The target is a CRAL-TRIO domain-containing protein from Archaea, possibly a single domain of it: MIPPINVLFMGSGAVPQIVWAMKVRKERRQQLVDYIEEVGSRYPEGCPLLLLYDFIFMWHLSTRWLYDMLAQLRYERVVVCPRPFHYIVVRKGV

The starting binder is a nanobody of 121 residues: EVQLVESGGGLVQAGGFLRLSCELRGSTFSDSAMAWFRQAPGKEREFVAGMTSESYVAEFVKGRFTISRDNAKSTVYLQMSSLKPEDTAIYFCARLEYRDSGGFGVTQEYWGRGTQVTVSS

A model of the two together, with the target as the first chain:
Amino acid sequence: MIPPINVLFMGSGAVPQIVWAMKVRKERRQQLVDYIEEVGSRYPEGCPLLLLYDFIFMWHLSTRWLYDMLAQLRYERVVVCPRPFHYIVVRKGV
Amino acid sequence: EVQLVESGGGLVQAGGFLRLSCELRGSTFSDSAMAWFRQAPGKEREFVAGMTSESYVAEFVKGRFTISRDNAKSTVYLQMSSLKPEDTAIYFCARLEYRDSGGFGVTQEYWGRGTQVTVSS
């Protein structure tokens, strides 16, 4: 659950940074989902994790970010992991 | 308990060839993802190539590097060809463990100590 935007405007110096960070994380999250789907279209058993390193290299993200985001996407049922190290997008957020 | 032993690095001229080896000791080889990363001085570590049931390479080495394995020796190989000065780095072997209980995915990374590759012009 994302807090309402007006709660995040409690302090001028901190609120814009928090809002910007949440926007960037949401954008990178959606970009990763789109990337998994695009790359994974070539792999019937799911997008290999190892091909997702190109994504985090492009955006200068850590391996920890990648693993945490994939775990979050699984928890939210946006992706499934039908076999170890392979991911399929099942819900695009429509 | 888990050990990754890299070998095969060295000095080579541009256009040359090297084969890196990474031997896994102290665990089952066939149930893991094995990967090569590299780190040049002053740069962040980056993915080079890796293997699960299939092999994958980073875009910047596609067509030049291949990865293979020998399950009997618990060893993964990185065959490097058409080497460029930009490939100069310490090459690290990594092992990724995956656990599906609780939905957490990758739970452990193991790293070798690396092997130096130097490509002179």
């Amino acid at each position: 659950m994302i807090p309402p935007i007006n709660v995040l405007f409690m302090g001028s110096g901190a609120v814009p940074q928090i809002v910007w960070a949440m926007k960037v994380r949401k954008e990178r999250r959606q970009q990763l989902v789109d990337y998994i789907e695009e790359v994974g279209s070539r792999y019937p058993e799911g997008c290999p994790l190892l091909l997702l390193y190109d994504f985090i290299f492009m955006w200068h993200l850590s391996t920890r970010w990648l693993y945490d985001m994939l775990a979050q996407l699984r928890y939210e049922r946006v992706v499934v992991c039908p076999r170890p190290f392979h991911y399929i997008v099942v819900r695009k957020g429509v | 308990e888990v050990q990754l032993v890299e070998s095969g690095g060295g000095l080579v001229q541009a256009g040359g060839f090297l084969r890196l080896s990474c031997e896994l000791r102290g665990s089952t080889f066939s149930d893991s993802a094995m990967a090569w990363f590299r780190q040049a001085p002053g740069k962040e570590r980056e993915f080079v190539a890796g293997m699960t049931s299939e092999s994958y390479v980073a875009e910047f080495v596609k067509g030049r590097f291949t990865i293979s394995r020998d399950n009997a020796k618990s060893t993964v190989y990185l065959q490097m060809s058409s080497l460029k000065p930009e490939d100069t780095a310490i090459y690290f072997c990594a092992r990724l463990e995956y656990r599906d209980s609780g939905g957490f995915g990758v739970t452990q990374e193991y790293w070798g100590r690396g092997t130096q590759v130097t490509v002179s012009s």

Numbering is sequential along each chain and follows no antibody scheme. All structures and outcomes here are predictions from a structural model, plausible but untested by experiment.

The site spans helices and loops of the target. The binder's CDR2 lies against target Tyr43, Pro48, Leu50, Leu51 and Phe85 and hydrogen-bonds to Arg83. Its framework meets target Leu50, Tyr53 and Phe57, while CDR3 reaches from target Tyr53 and Phe85 to Thr63, Tyr67 and Arg74. Each trial makes substitutions in the parent, the best binder so far.

## Trial 1: positions 96 and 104

Leu96 to His and Phe104 to Asp, both in CDR3, give a much lower predicted affinity. In the parent, Leu96 rests against target Tyr53 and Phe85, while Phe104 only grazes target Ala71 and Arg74. The variant cannot be placed reliably, so its contacts are unknown. A polar histidine may suit those aromatic neighbours less well than leucine does. The starting design remains the parent.

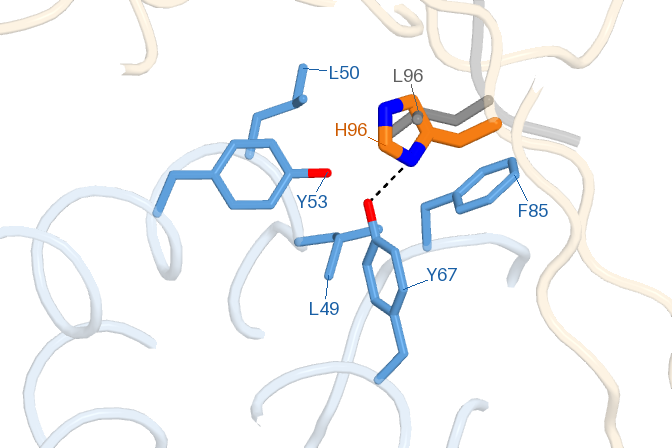
Leu96 to His near target Tyr53 and Phe85, with the old side chain gray, the new one orange and target residues blue. Each close-up shows one of several predicted models, with close polar atoms joined by dashes; the text counts only contacts that most of the models share.

## Trial 2: positions 52 and 96

With Thr52 to Met in CDR2 and Leu96 to Ile, predicted affinity is higher. Met52 keeps threonine's contacts with target Leu50 and Phe85 and also reaches Pro48. Ile96 meets target Tyr53 and Phe85 as leucine does. Elsewhere, binder Val106 leaves target Tyr67 and Phe85, while binder Thr107 gains target Tyr67 and binder Phe104 gains target Tyr75. The longer, nonpolar methionine plausibly covers the hydrophobic patch better, though either substitution could contribute. Both are carried forward.

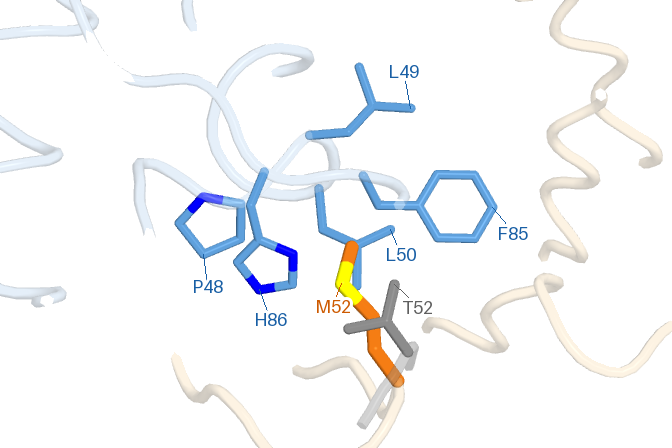
Thr52 to Met among target Pro48, Leu50, Phe85 and His86.

## Trial 3: positions 104 and 109

Phe104 to Thr and Glu109 to Asp, in CDR3, raise predicted affinity. Thr104 gives up the ring's contact with target Tyr75 and just brushes target Arg74. Asp109 retains the hydrogen bonds to target Thr63 and Tyr67 and the packing against Tyr67, but no longer packs against Thr63. The contacts show no obvious gain. One possibility is that the shorter acid holds the same hydroxyls with less flexibility to lose. This variant becomes the parent.

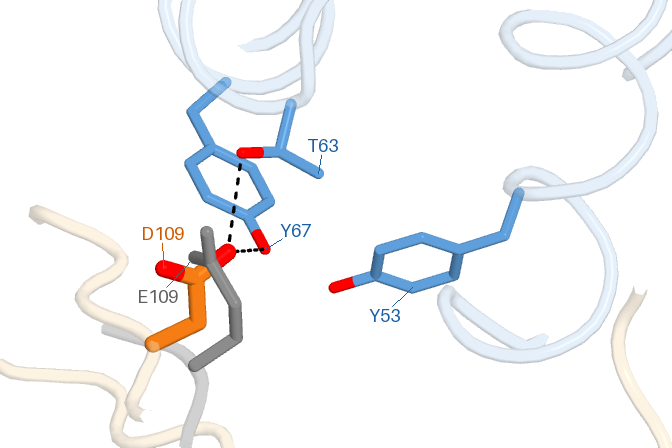
Glu109 to Asp beside target Tyr53, Thr63 and Tyr67.

## Trial 4: positions 56, 96 and 103

Tyr56 to Phe, Ile96 to Val and Gly103 to Glu together lower predicted affinity. Tyr56, in CDR2, lies against target Tyr43 and Pro48 and hydrogen-bonds to His86. Phenylalanine, which has no hydroxyl, loses that bond and contacts target Pro48, Leu50 and Leu51. Val96 still meets target Phe85, and position 103 stays at the fringe of target Arg74. Despite some added packing elsewhere, binder Glu44 loses its hydrogen bond to target His60. The lost polar contacts may outweigh the new nonpolar ones. The parent is kept.

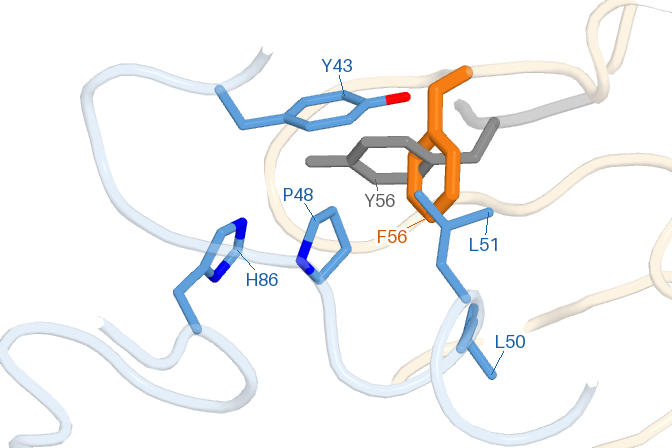
Tyr56 to Phe with target Tyr43, Pro48, Leu50, Leu51 and His86.

## Trial 5: positions 104, 108 and 109

After Thr104 to Phe, Gln108 to Ser and Asp109 to Glu, predicted affinity is lower. Phe104 regains target Tyr75, and Glu109 adds packing against target Thr63 while keeping the hydrogen bonds. Ser108 skims target Tyr67, where glutamine has no lasting contact. This largely reverses trial 3 and supports the pairing of Thr104 with Asp109, without separating their effects. The parent stands.

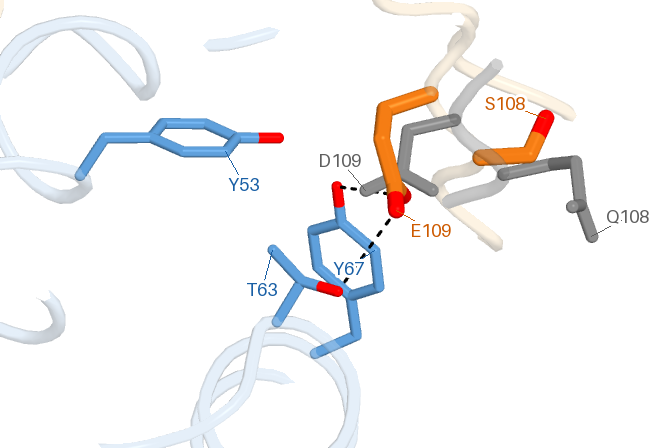
Asp109 to Glu and Gln108 to Ser near target Tyr53, Thr63 and Tyr67.

## Trial 6: positions 96 and 104

Ile96 to Phe with Thr104 to Tyr leaves predicted affinity far lower. Position 96 shifts from target Phe85 to Leu50 and Tyr53, and position 104 moves from the edge of target Arg74 onto Cys81 and Pro84. Binder Asp109 loses its hydrogen bond to target Thr63. The bulky rings may find their contacts at the cost of displacing CDR3. Neither is kept.

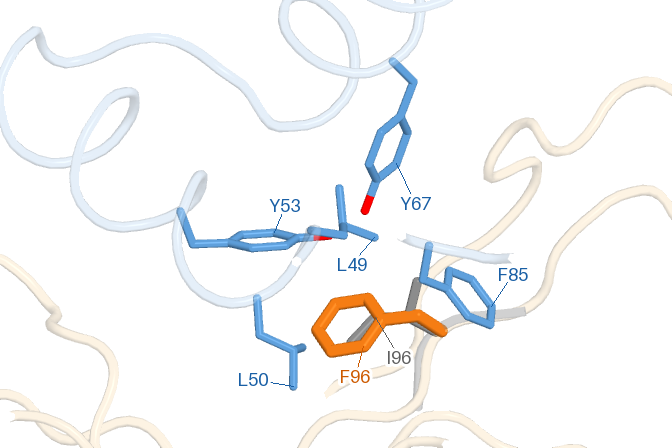
Ile96 to Phe among target Leu50, Tyr53 and Phe85.

## Trial 7: positions 32 and 53

The substitutions are Ser32 to Val in CDR1 and Ser53 to Asn in CDR2, and predicted affinity is much lower. Ser32 lightly touches target Phe85 and Ser53 hydrogen-bonds to target Arg83, whereas neither replacement holds a stable contact. Binder Asp109 also loses its bond to target Tyr67. Asparagine can form hydrogen bonds, so the serine's advantage may be its size and geometry. The parent is unchanged.

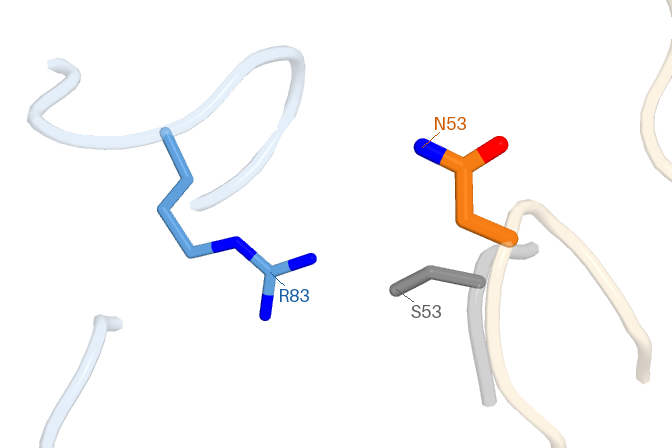
Ser53 to Asn beside target Arg83.

## Trial 8: positions 96 and 97

Ile96 to Asn and Glu97 to Gly sharply lower predicted affinity. The parent's Ile96 sits against target Phe85, which Glu97 only grazes, and the variant has no dependable modelled complex. Asparagine puts an amide at a nonpolar contact, and glycine may loosen CDR3, so either could be responsible. Both are dropped.

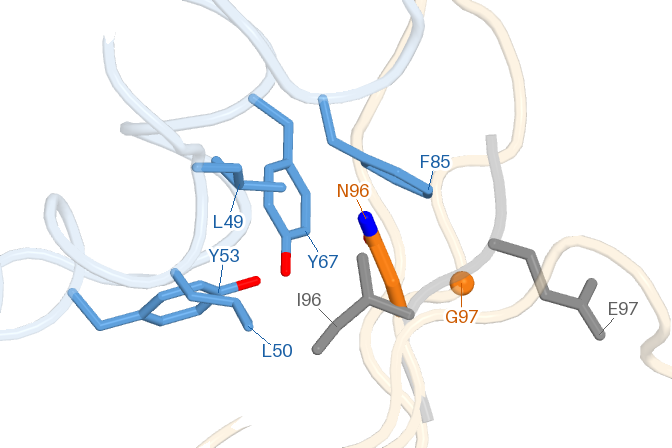
Ile96 to Asn and Glu97 to Gly, laid onto the parent's pose, near target Tyr53 and Phe85.

## Trial 9: positions 96 and 109

For Ile96 to Val with Asp109 to Leu, predicted affinity is far lower. The binder's position becomes too uncertain to read contacts. Valine shortens the side chain facing target Phe85, and a leucine side chain cannot make aspartate's hydrogen bonds to target Thr63 and Tyr67. Val96 accompanies a smaller loss in trial 4, which points tentatively to Leu109. The parent is retained.

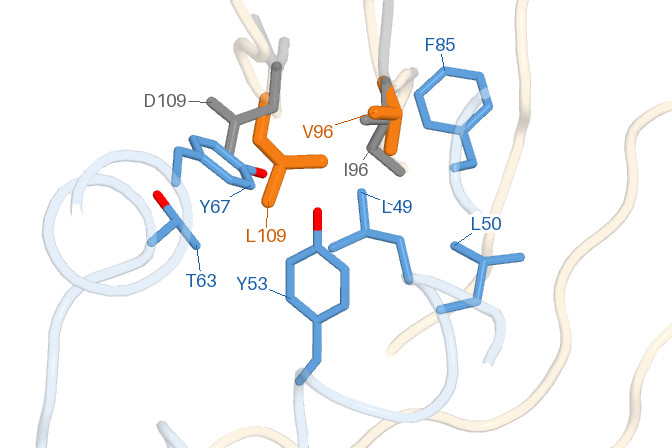
Ile96 to Val and Asp109 to Leu, laid onto the parent's pose, with target Thr63, Tyr67 and Phe85.

## Trial 10: positions 52 and 107

Met52 to Tyr and Thr107 to Gly result in lower predicted affinity. In this parent Met52 touches target Pro48, Leu50, Phe85 and His86, of which tyrosine keeps only Phe85. Gly107 nearly loses threonine's contact with target Tyr67, and binder Asp109 loses its hold on that residue too. New packing by binder Ile96 and Tyr98 does not appear to compensate. A rigid ring may follow this surface less well than methionine, and glycine has no side chain to offer. Neither is adopted.

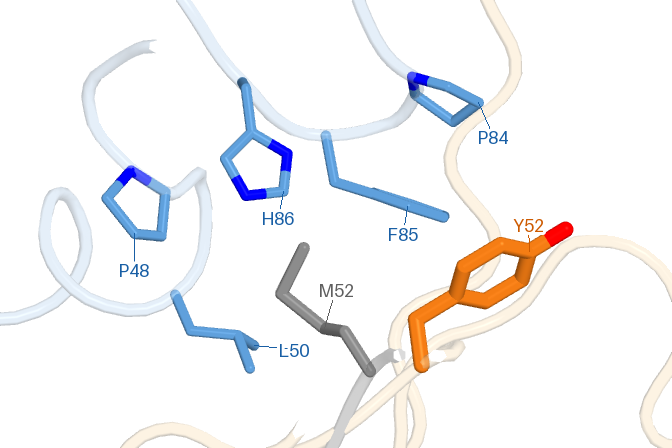
Met52 to Tyr among target Pro48, Leu50, Phe85 and His86.

## Trial 11: positions 56, 96 and 109

Combining Tyr56 to Trp, Ile96 to Val and Asp109 to Asn makes predicted affinity much lower. Trp56 keeps target Tyr43 and Pro48 and adds Leu50 and Leu51, but loses the bond to His86. Val96 and Asn109 preserve the parent's contacts, although position 109 is now uncharged. In the framework, binder Phe37 trades target Phe57 for Thr63, and binder Glu44 leaves target His60. The larger ring may shift the binder, or the missing charge may matter. The parent stays.

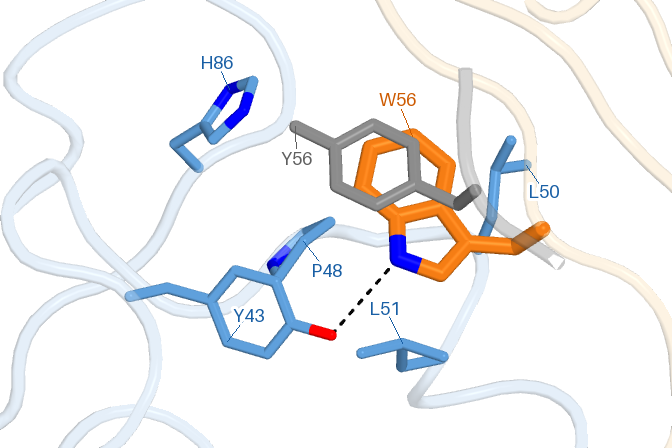
Tyr56 to Trp with target Tyr43, Pro48, Leu50, Leu51 and His86.

## Trial 12: positions 35 and 96

With Ala35 to Pro in CDR1 and Ile96 to Arg, predicted affinity falls steeply. Ala35 lies just within reach of target Leu50 and Ile96 meets target Phe85, but no reliable arrangement emerges for the variant. Arginine would bring a long, charged group into nonpolar surroundings, and proline may distort the binder's backbone. Both are discarded.

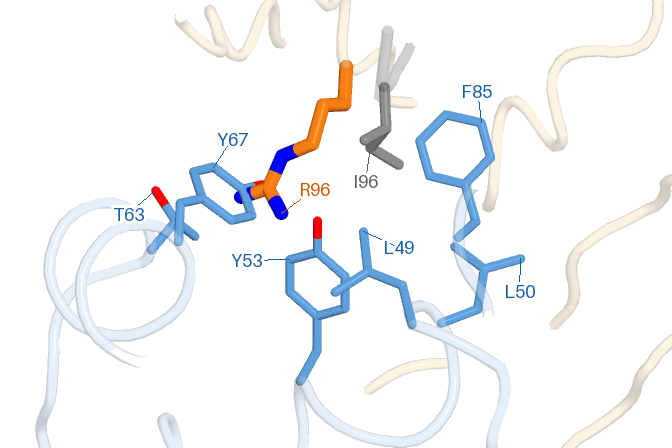
Ile96 to Arg, laid onto the parent's pose, among target Leu50, Tyr53, Tyr67 and Phe85.

## Trial 13: positions 35, 56 and 103

Ala35 to Ser, Tyr56 to Glu and Gly103 to Asn give a far lower predicted affinity. Ser35 sits more closely against target Leu50, and Asn103, like glycine, hardly reaches target Arg74. Glu56 retains target Pro48 but loses Tyr43 and His86, and nearby binder Ser53 loses its bond to target Arg83. Removing the tyrosine seems the likeliest cause, since the lost contacts cluster in CDR2. None of these is carried forward.

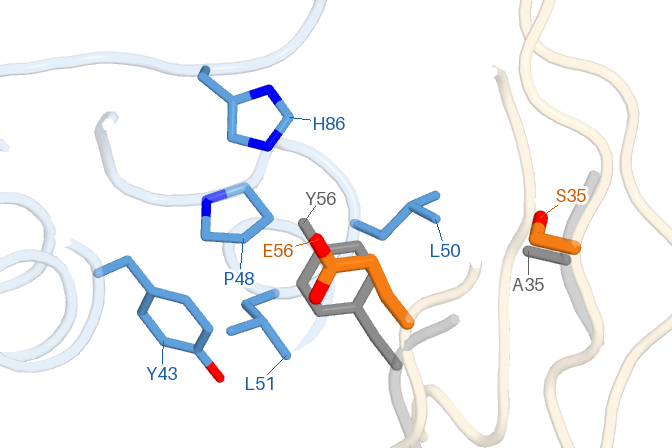
Tyr56 to Glu and Ala35 to Ser near target Tyr43, Pro48, Leu50 and His86.

## Trial 14: positions 52 and 109

Met52 to Gln is paired with Asp109 to Trp, and predicted affinity is much lower. There is no trustworthy complex to inspect. Glutamine has about methionine's length but would present a polar tip to target Pro48, Leu50 and Phe85. Tryptophan replaces the small acid at target Thr63 and Tyr67 with a large ring. Either could disrupt the interface, and the parent is kept.

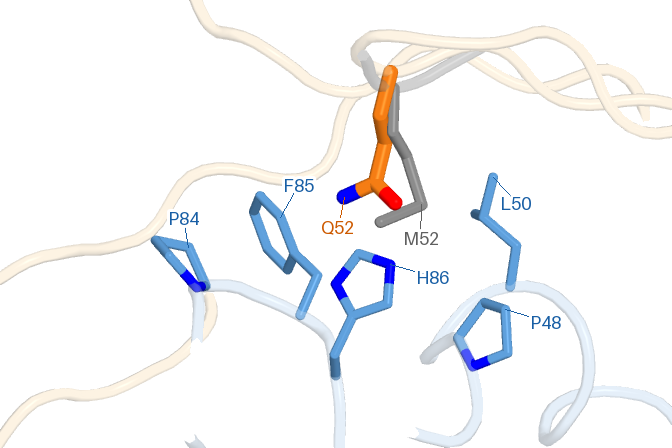
Met52 to Gln, laid onto the parent's pose, with target Pro48, Leu50, Phe85 and His86.

## Trial 15: positions 52 and 97

Met52 to Asn and Glu97 to Asp lower predicted affinity greatly. Again the variant's contacts cannot be assigned. Position 97 keeps its charge and has only a marginal contact with target Phe85 to lose. Suspicion therefore falls on the short, polar Asn52, which is unlikely to cover methionine's hydrophobic patch. The parent is unchanged.

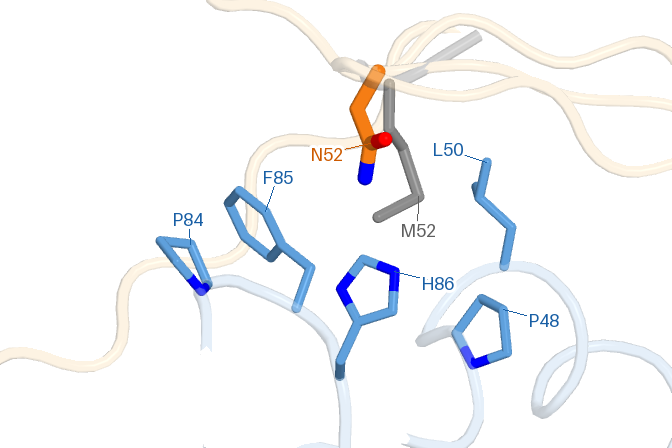
Met52 to Asn among target Pro48, Leu50, Phe85 and His86.

## Trial 16: positions 31, 103 and 107

Asp31 to Asn in CDR1, with Gly103 to Asp and Thr107 to Ile in CDR3, gives a higher predicted affinity. Asn31 brushes target Phe85, where aspartate has no stable contact. Position 103 goes from grazing target Arg74 to forming a backbone hydrogen bond with it, and the new negative charge may also suit the arginine. Ile107 keeps target Tyr67 and adds Leu49, as a larger nonpolar side chain might be expected to do. The individual contributions are unresolved, and all three substitutions are kept.

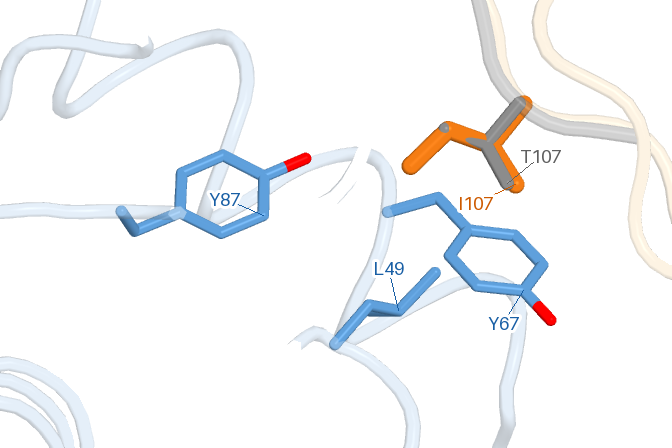
Thr107 to Ile beside target Leu49, Tyr67 and Tyr87.

## The resulting design

The design from trial 16 is the best overall, with a predicted affinity far higher than at the start and a confidently modelled interface. It carries Asp31 to Asn, Thr52 to Met, Leu96 to Ile, Gly103 to Asp, Phe104 to Thr, Thr107 to Ile and Glu109 to Asp.

Its sequence is: EVQLVESGGGLVQAGGFLRLSCELRGSTFSNSAMAWFRQAPGKEREFVAGMMSESYVAEFVKGRFTISRDNAKSTVYLQMSSLKPEDTAIYFCARIEYRDSGDTGVIQDYWGRGTQVTVSS

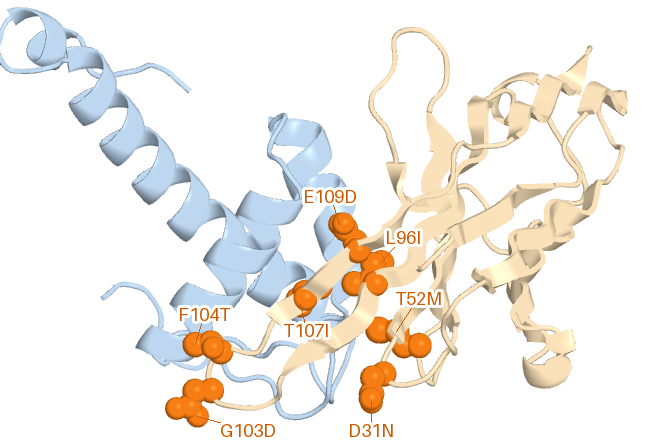
The whole final complex, with the target pale blue, the binder pale orange and side chains that differ from the start as orange spheres.

## What this target wants

Every trial changes several residues, so preferences at single positions are inferences. The predictions favor aliphatic side chains against the target's nonpolar surface: a flexible Met52 across target Pro48, Leu50, Phe85 and His86, a medium-sized Ile96 near target Tyr53 and Phe85, and Ile107 against target Leu49 and Tyr67. Binder framework residues Phe37 and Phe47 extend this packing over target Leu50, Leu51, Tyr53 and Phe57.

Around that core, they favor well-placed polar groups. Binder Tyr56 supplies both a ring for packing and a hydrogen bond to target His86. The small Ser53 bonds to target Arg83, the short acid Asp109 to target Thr63 and Tyr67, and binder Glu44 to target His60. Target Arg74 is held by binder Tyr98 and through backbone hydrogen bonds with binder Asp103 and Thr104.

The predictions disfavor designs with amides or tyrosine at binder position 52, with polar, charged, aromatic or smaller residues at 96, or with the tested replacements for Ser53, Tyr56 and Asp109. Aromatic rings at 104 bring no evident benefit. Extra packing repeatedly fails to raise predicted affinity when existing hydrogen bonds are lost along the way.